Target, Ribonuclease 3: MKGRSLNAEDRARLEAAIGYQFAEKERLDRALTHSSARSGRAINYQRLEFLGDRILGLCVAELLFQTFSDANEGELSVRLNQLVSAESCAKVADELSLHEFIRTGSDVKKITGKHMMNVRADVVESLIAAIYLDGGLEAARRFVLEHWTHRAASADGARRDAKTELQEWAHARFGVAPKYRTEDRSGPDHDPRFTVTVEVDGIDPETGVDRSKRGAEQVAAMKLLEREGVWQKRSAGN

Starting minibinder: DDDYDENSEDFLEMFRRFLALLKQRMIENGDIDADFEFDEDTIERIRRIFKRFKRDGVDVEQQVPFMIVALR

Co-folded model of the target and the binder:
């Protein structure tokens, strides 16, 4: 095991970035030691990750529940899964520059890159658990909300691609991917019209029309999301 | 630079307007009274989250509901 206590300067810097000062200094040191460390102690670190995962899920679910009061369970589940993913946790680790402090069971100088994503994610979960055990649920909630609120807002973002959201929704709700089929291309060459049908096994199909095939696919996806209540309808139409 | 310049006059002006909008919305919701004042620790937390909204390129005024939830 290569874990070492943080020096005072590094501890102060990291606690400032986290927004929490540990009463028991050992808790932060343990949280920064990944469960990949030698086998005799992996169970203790895996229990921290387990606890942190549950706290993260609770706090993000509360955020989603309160922010998207009109969203159905399917939409909440899709957003939750995206927000608590290993990728999301790894991004939080990167914002905190945790790669400078994380300890593993191997001699690895760089805790970056794709294959180390799970390590960074696991340490973030352990950090959440450490904050919870040291300062209680409100301290852990404050940390989670500070680092996930903007992520939840960006996932809602006005620029979210309709095809991408339909794919995530269909996967979460039905375990399938949408299928797009071009039905027709009409109009003059300088002003074409494409008609595309989107199908999701388990519900009725929907159509979109646009001047490009990709645009027609987006319109079809948007109409399906609006019809199924995933997106709020834009017009005050009758 | 990696980070948005949080000491620029433009950033500070946008942040002040965001705080005013946030307070107005919380008063309208009944979350706070009109004479309520955020303490310095809370203002700094709001500033950090606001900076992240700016980095993400979202319309920050539309993010007031998310900030309200984050402060509860």
């Amino acid at each position: 095991m290569k874990g070492r206590s943080l020096n005072a300067e590094d501890r102060a810097r990291l606690e400032a970035a986290i927004g929490y000062q540990f009463a028991e200094k050992e808790r932060l040191d343990r949280a920064l030691t990944h469960s990949s460390a030698r086998s005799g102690r992996a169970i203790n670190y895996q229990r921290l990750e387990f606890l942190g995962d549950r706290i993260l899920g609770l706090c993000v679910a509360e955020l989603l529940f309160q922010t998207f009061s009109d969203a159905n369970e399917g939409e909440l589940s899709v957003r939750l899964n995206q927000l608590v993913s290993a990728e999301s946790c790894a991004k939080v680790a990167d914002e905190l520059s945790l790669h400078e402090f994380i300890r593993t069971g191997s001699d690895v100088k760089k805790i970056t890159g794709k294959h180390m994503m799970n390590v960074r994610a696991d340490v973030v979960e352990s950090l959440i658990a450490a904050i919870y055990l040291d300062g209680g649920l409100e301290a852990a909630r404050r940390f989670v909300l500070e680092h996930w609120t903007h992520r939840a807002a960006s996932a809602d973002g006005a620029r979210r691609d309709a095809k991408t959201e339909l794919q995530e929704w269909a996967h979460a709700r039905f375990g399938v991917a949408p299928k797009y089929r071009t039905e027709d291309r009409s109009g003059p060459d300088h002003d074409p019209r494409f008609t595309v049908t989107v199908e999701v096994d388990g519900i009725d199909p929907e159509t979109g029309v646009d001047r490009s095939k990709r645009g027609a696919e987006q319109v079809a996806a948007m109409k399906l999301l609006e019809r199924e209540g995933v997106w709020q309808k834009r017009s005050a139409g009758n | 630079d990696d980070d948005y310049d949080e000491n620029s006059e433009d950033f500070l002006e946008m942040f002040r307007r965001f705080l005013a909008l946030l307070k107005q919305r919380m008063i309208e919701n009944g979350d706070i009274d009109a004479d309520f004042e955020f303490d310095e620790d809370t203002i700094e937390r709001i500033r950090r989250i606001f900076k992240r909204f700016k980095r993400d390129g979202v319309d920050v005024e539309q993010q007031v509901p998310f900030m309200i939830v984050a402060l509860r």

All structures and outcomes below were predicted by computation, and none was confirmed by experiment.

## Variant 1: Phe53 to Ile

Binder Phe53 to Ile was predicted to be equivalent in binding to the starting design. In helix 2, the phenyl ring had rested against target Thr149, His150 and Ala153, whereas isoleucine only grazed His150. Binder Asp56 lost its hydrogen bond to target Ser154, but binder Arg52 gained a salt bridge to target Glu95, and helix 3 added packing against target Leu63 and Leu145. These gains may have offset the missing ring. The starting design remained the incumbent.

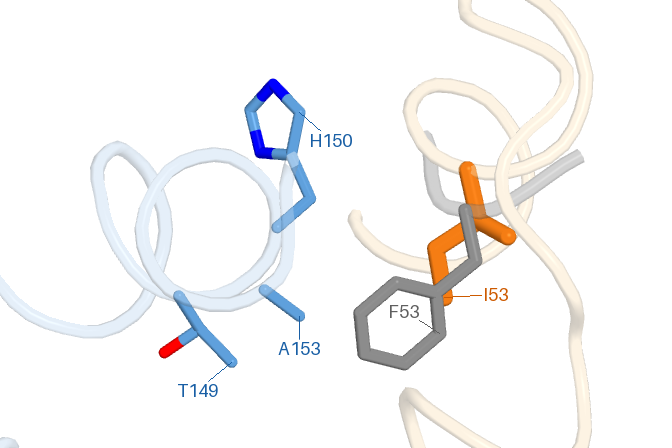
Phe53 to Ile beside target Thr149, His150 and Ala153, with the old side chain in gray, the new one in orange and target residues in blue. Here and below, any dashes link polar atoms that lie close in one sampled model; a bond that most other predictions lack is treated as absent in the text.

## Variant 2: Arg45 to Glu

Arg45 to Glu in the binder produced looser predicted binding than the incumbent. The helix 2 arginine had packed against target Arg142 and hydrogen-bonded to its backbone, despite their like charges. Glutamate might seem the better partner, but the variant could not be placed reliably on the target. Lost packing or repulsion from nearby target Glu146 may have been responsible. Arg45 stayed.

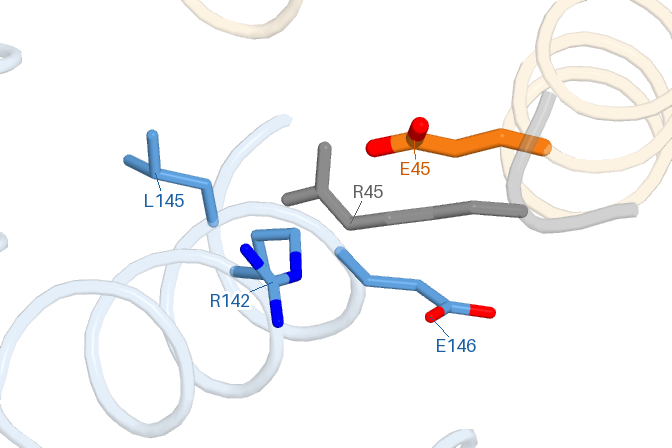
Arg45 to Glu, with target Arg142, Leu145 and Glu146.

## Variant 3: Phe66 to Glu

Phe66 to Glu, in the binder's helix 3, strongly disfavored modelled binding. The ring had been nestled among target Thr67, Phe68, Ala152, Ala153 and Asp156, and no dependable bound arrangement emerged without it. A carboxylate was probably ill suited to this largely nonpolar patch, where it would have to shed water next to another acid. The substitution was dropped.

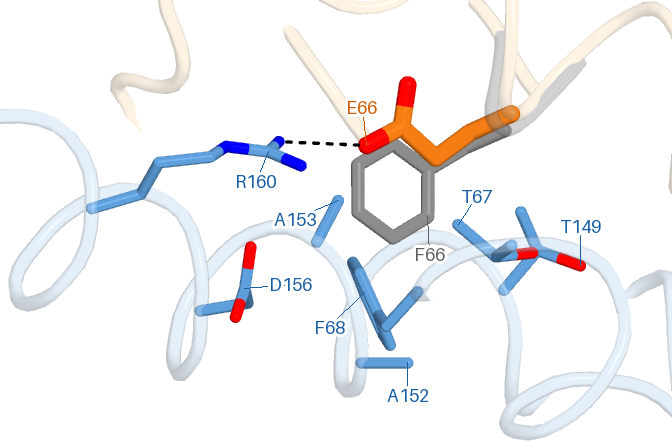
Phe66 to Glu among target Thr67, Phe68, Ala152, Ala153 and Asp156.

## Variant 4: Ala70 to Val

Introduced into the binder's helix 3, Ala70 to Val was a neutral change for predicted binding. Valine lay against target Thr149 as alanine had, and binder Phe66 now also reached that threonine. The site appeared to have room for a small branched side chain without rewarding it, and the incumbent kept alanine.

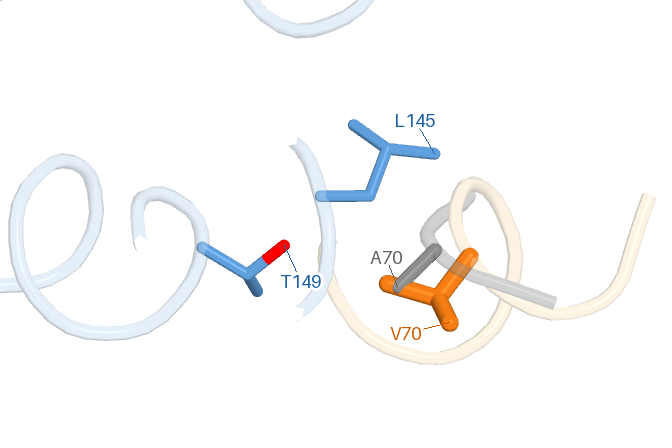
Ala70 to Val near target Leu145 and Thr149.

## Variant 5: Ala70 to Met

Applied to the incumbent, Ala70 to Met disfavored computed binding. Alanine had fitted against target Thr149, but the methionine variant's position on the target was uncertain, so its contacts could not be read. Since valine had been tolerated, the longer side chain may have crowded the space between helix 3 and the target. It was not carried forward.

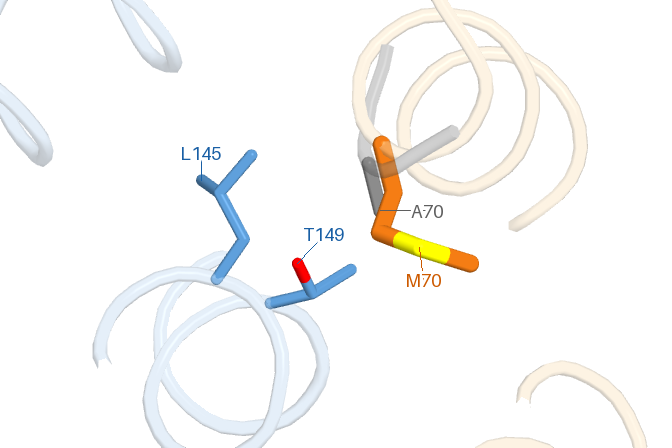
Ala70 to Met near target Leu145 and Thr149.

## Variant 6: Met14 to Ala

The Met14 to Ala variant's predicted affinity was maintained. Neither side chain at this position in the binder's helix 1 made lasting contact with the target, consistent with a site outside the interface. Binder Phe66 picked up packing against target Thr149 to no evident benefit, and the incumbent stood.

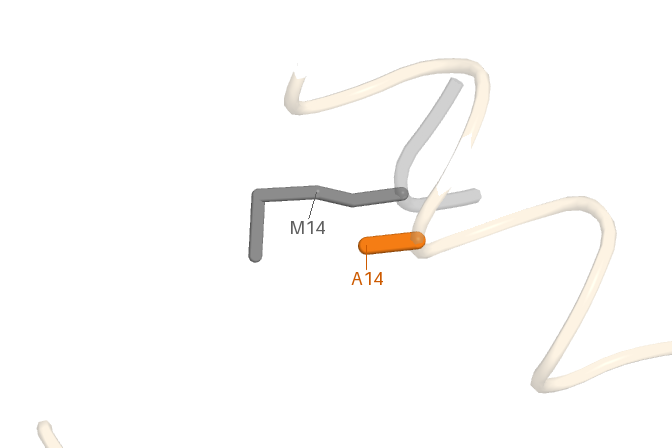
Met14 to Ala, with no target residue close enough to draw.

## Variant 7: Ile49 to Asp

Set against the incumbent, Ile49 to Asp gave weaker predicted binding. The isoleucine, in the binder's helix 2, had packed against target Glu146, and the aspartate variant yielded no trustworthy bound structure. The likely cost was the exchange of a nonpolar contact for a negative charge facing a glutamate. Ile49 was retained.

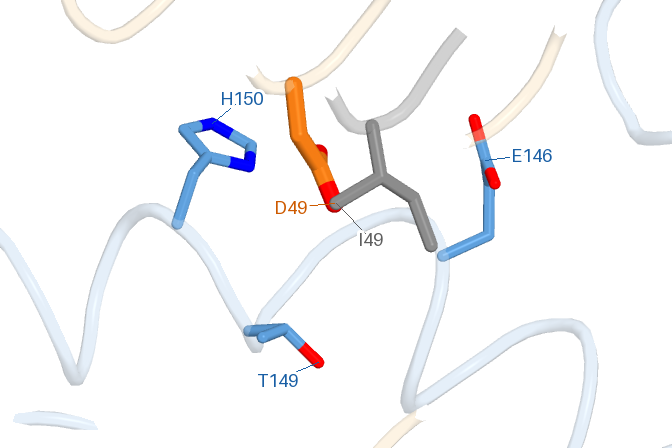
Ile49 to Asp, with target Glu146, Thr149 and His150.

## Variant 8: Gln63 to Asp

Gln63 to Asp in the binder's helix 3 produced modelled binding equivalent to the incumbent's. Glutamine had leaned on target Ala153, which the shorter aspartate hardly reached, and the hydrogen bond from binder Asp56 to target Ser154 disappeared. In possible compensation, binder Arg52 formed a salt bridge with target Glu95, while binder Phe66 and Val69 met target Thr149 and Thr67, respectively. The incumbent was unchanged.

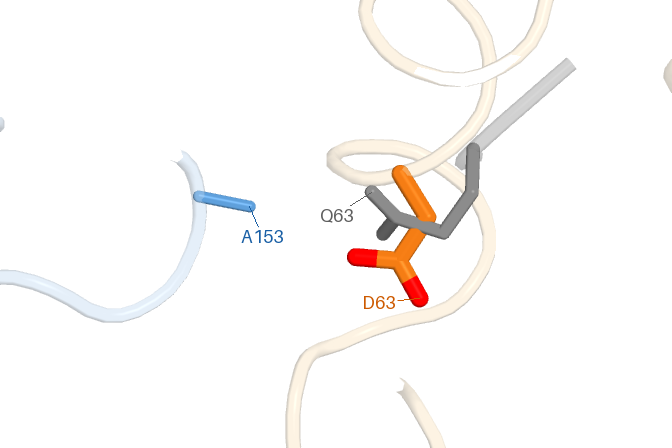
Gln63 to Asp beside target Ala153.

## Variant 9: Phe66 to Trp

Phe66 to Trp, within the binder's helix 3, favored predicted binding. Tryptophan preserved the contacts with target Thr67, Phe68, Ala152, Ala153 and Asp156 and extended to Leu63. Elsewhere, binder Arg48 gained packing against target Glu146, and binder Arg45 lost its hydrogen bond to the backbone of target Arg142. The larger indole probably filled the nonpolar patch more fully, a reading consistent with the heavy penalty for glutamate here. This variant became the incumbent.

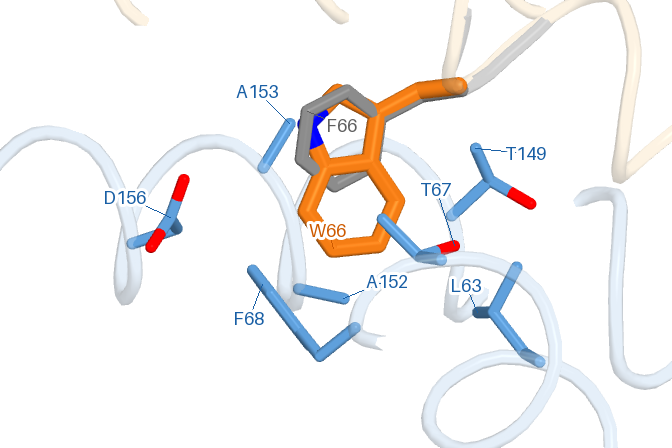
Phe66 to Trp, with the old binder laid onto the new pose, among target Leu63, Thr67, Phe68, Ala152, Ala153 and Asp156.

## Variant 10: Phe53 to Leu

Introduced into the binder, Phe53 to Leu was a setback for computed binding. The incumbent's ring had covered target Thr149 and His150, while leucine held only His150. Binder Arg48 also lost its packing against target Glu146. A new hydrogen bond from binder Arg52 to that glutamate's backbone did not make up the difference, nor did contact between binder Gln63 and target Ala153. Isoleucine had given up more packing without penalty in the starting design, so the lost ring contact alone did not explain the result. Phe53 stayed.

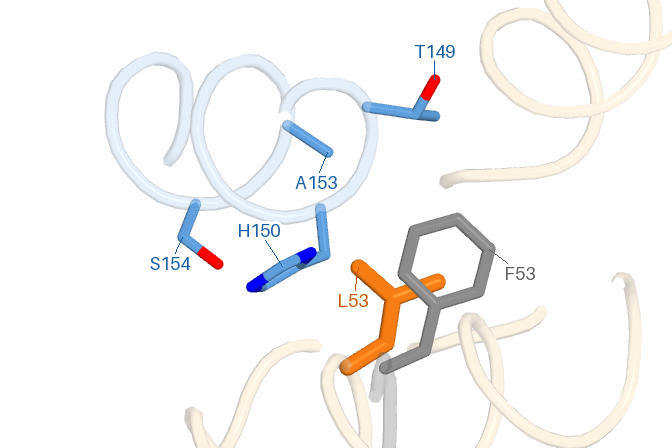
Phe53 to Leu, with target Thr149, His150, Ala153 and Ser154.

## Variant 11: Glu13 to Arg

Applied to the incumbent, Glu13 to Arg was predicted to be binding-neutral. This position in the binder's helix 1 had no persistent partner on the target with either charge, which probably explained its indifference to the reversal. The substitution was not kept.

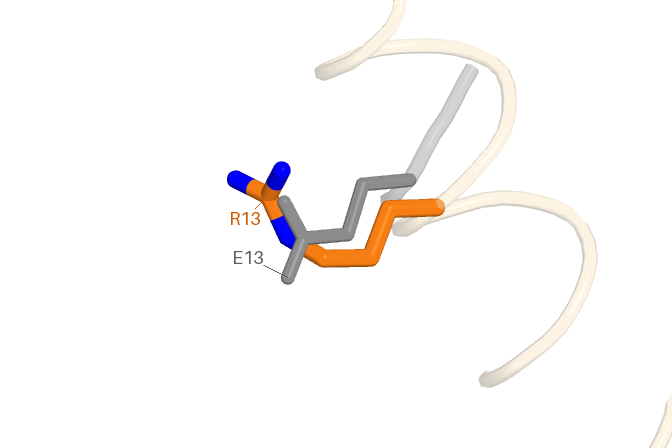
Glu13 to Arg, with no target residue within drawing range.

## Variant 12: Asp41 to Tyr

The Asp41 to Tyr variant's modelled affinity was about the same as the incumbent's. The aspartate, in the binder's helix 2, had formed a salt bridge with target Arg142, which tyrosine merely brushed. However, binder Arg45 no longer held its positive charge close to that arginine, so a lost attraction and a relieved repulsion may have cancelled. Asp41 remained.

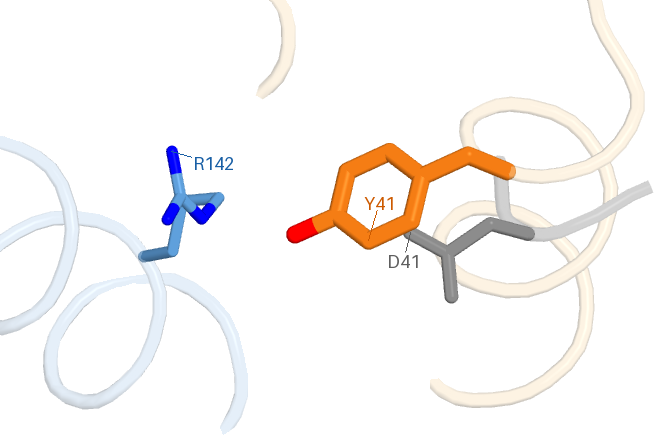
Asp41 to Tyr beside target Arg142.

## Variant 13: Arg48 to Lys

Compared with the incumbent, Arg48 to Lys gave stronger predicted binding. The binder's helix 2 arginine had both packed against target Glu146 and formed a salt bridge with it, whereas lysine kept only the packing. Binder Ile49 gained contact with target Thr149, as did binder Arg52 with target Glu146. Meanwhile, binder Phe53 slipped off target Thr149, and binder Asp56 lost its hydrogen bond to target Ser154. The slimmer lysine may have let the helix settle differently, though these mixed changes offered no clear explanation. The variant became the incumbent.

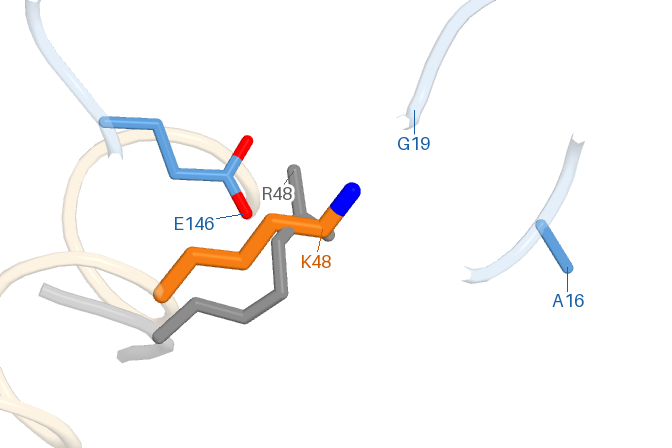
Arg48 to Lys, with target Ala16, Gly19 and Glu146.

## Variant 14: Arg45 to Phe and Pro65 to Lys

Arg45 to Phe and Pro65 to Lys, made together in the binder, produced tighter computed binding than the incumbent. Phenylalanine removed the like-charge pairing with target Arg142, kept the packing there and spread onto target Leu145 and Glu146. In helix 3, proline had made no regular target contact, while lysine formed a salt bridge with target Asp156.

Nearby, binder Asp41 gained a backbone hydrogen bond to target Arg142, and binder Phe53 returned to target Thr149. At target Glu146, binder Lys48 traded packing for a salt bridge, and binder Arg52 lost both kinds of contact. Broader nonpolar packing and better charge pairing were both plausible causes, but neither substitution was tested alone. Both passed into the new incumbent.

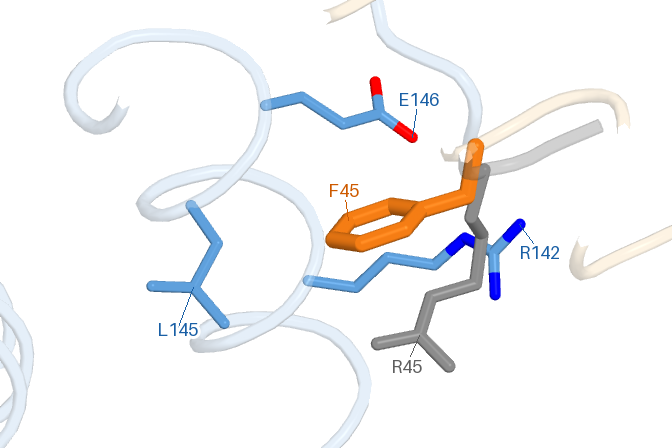
Arg45 to Phe, with target Arg142, Leu145 and Glu146.

## Variant 15: Ser8 to Asp

Ser8 to Asp, in a loop of the binder, had a neutral influence on predicted binding. Neither residue engaged the target consistently, so the added charge presumably had little there to attract or repel. The incumbent kept serine.

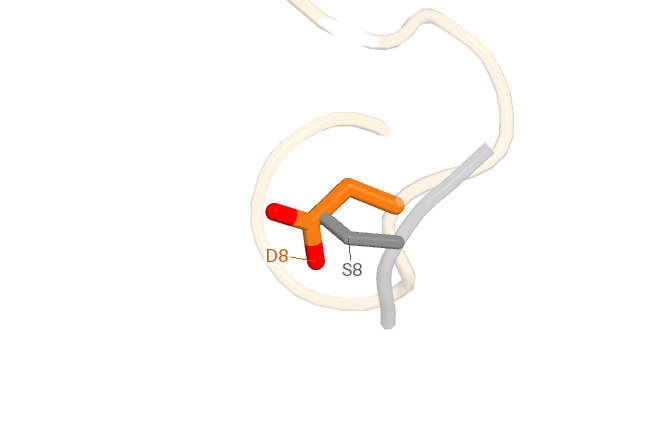
Ser8 to Asp, with no target residue near enough to show.

## Variant 16: Ala70 to Gln

Introduced into the binder, Ala70 to Gln was a large setback for modelled binding. Alanine had only skimmed target Leu63, Leu145 and Thr149, whereas glutamine pressed against Leu145 and Thr149. The extra contact probably came at the price of crowding and of burying a polar amide beside a leucine. Together with the valine and methionine results, this suggested a site suited to short side chains. Ala70 stayed.

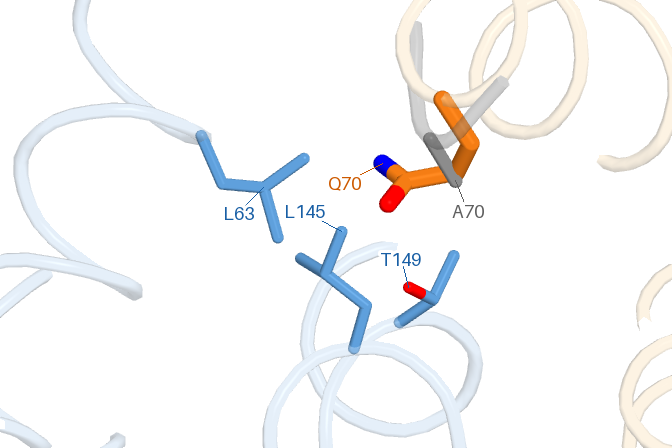
Ala70 to Gln among target Leu63, Leu145 and Thr149.

## Variant 17: Arg52 to Gly

Applied to the incumbent, Arg52 to Gly favored predicted binding. The arginine, in the binder's helix 2, had hydrogen-bonded to the backbone of target Glu146 and lain against His150, which glycine scarcely reached. Binder Asp56 now hydrogen-bonded to that histidine, while binder Lys48 and Ile49 gained packing against target Glu146 and Leu145, respectively. Binder Gln62 lost a hydrogen bond to target Asp156. Although glycine usually destabilizes a helix, removing the long side chain may have let its neighbors fit the target more closely. This variant became the incumbent.

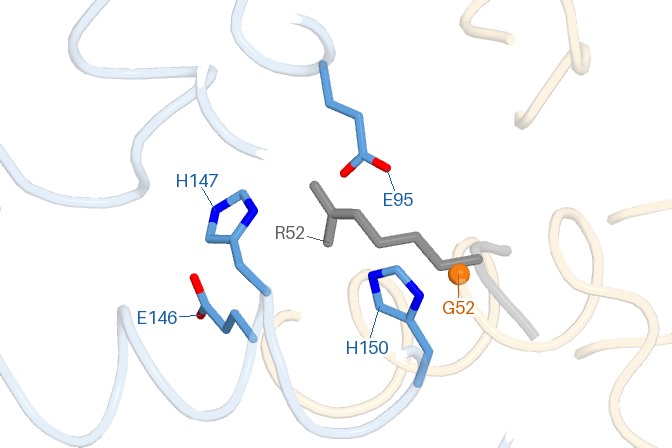
Arg52 to Gly, with target Glu95, Glu146 and His150.

## Variant 18: Arg16 to Glu

The Arg16 to Glu variant's expected affinity was maintained. This position in the binder's helix 1 made no sustained target contact before or after. The hydrogen bond from binder Gln62 to target Asp156 reappeared without apparent benefit, suggesting that it mattered little. The incumbent stood.

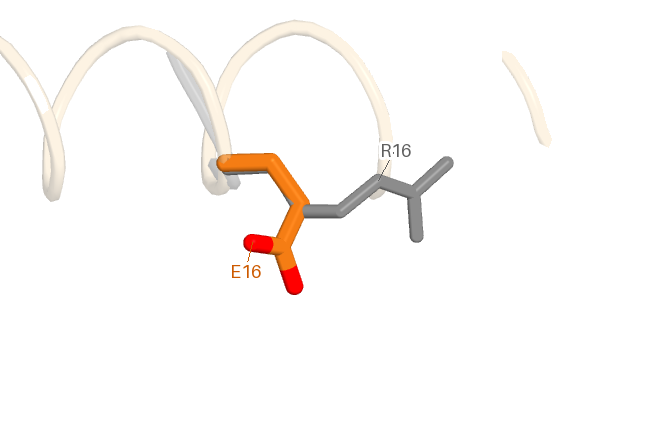
Arg16 to Glu, with no target residue close enough to appear.

## The resulting design

The best design was variant 17, which carried Arg45 to Phe, Arg48 to Lys, Arg52 to Gly, Pro65 to Lys and Phe66 to Trp. It was predicted to bind far better than the starting design, and its interface was modelled with confidence.

Final sequence: DDDYDENSEDFLEMFRRFLALLKQRMIENGDIDADFEFDEDTIEFIRKIFKGFKRDGVDVEQQVKWMIVALR

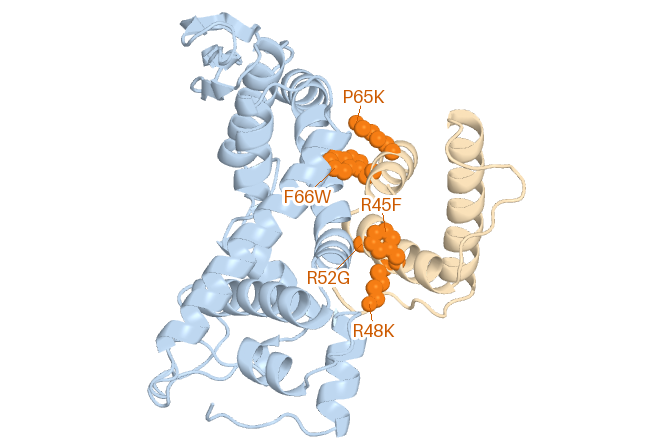
The whole final complex, with the target in pale blue, the binder in pale orange and side chains that differ from the start as orange spheres.

## What the predictions favored

The predictions favored a nonpolar face on binder helices 2 and 3, laid mainly along the target stretch from Arg142 to Asp156. Binder position 66 did best with a large aromatic, tryptophan, spanning target Leu63, Phe68, Ala152 and Ala153, with binder Val69 alongside. In helix 2, Phe45, Ile49 and Phe53 covered the target from Arg142 to Ala153. Phe45 was tested only with Lys65, whose salt bridge was not among the final contacts, and position 53 tolerated isoleucine in one background but lost ground with leucine in another.

Around this core, the models preferred lysine to arginine at binder position 48, where it finally packed against target Glu146 and hydrogen-bonded to the backbone of target Ala16, and glycine to arginine at position 52. Binder Asp41, Arg55 and Asp56 made polar contacts with target Arg142, Glu95 and His150, respectively, though Asp41 was replaceable and the others were never varied. Substitutions at binder positions 8, 13, 14, 16 and 63 made little difference. The predictions argued against acidic side chains at binder positions 45, 49 and especially 66, and against long side chains at position 70, where alanine or valine fitted.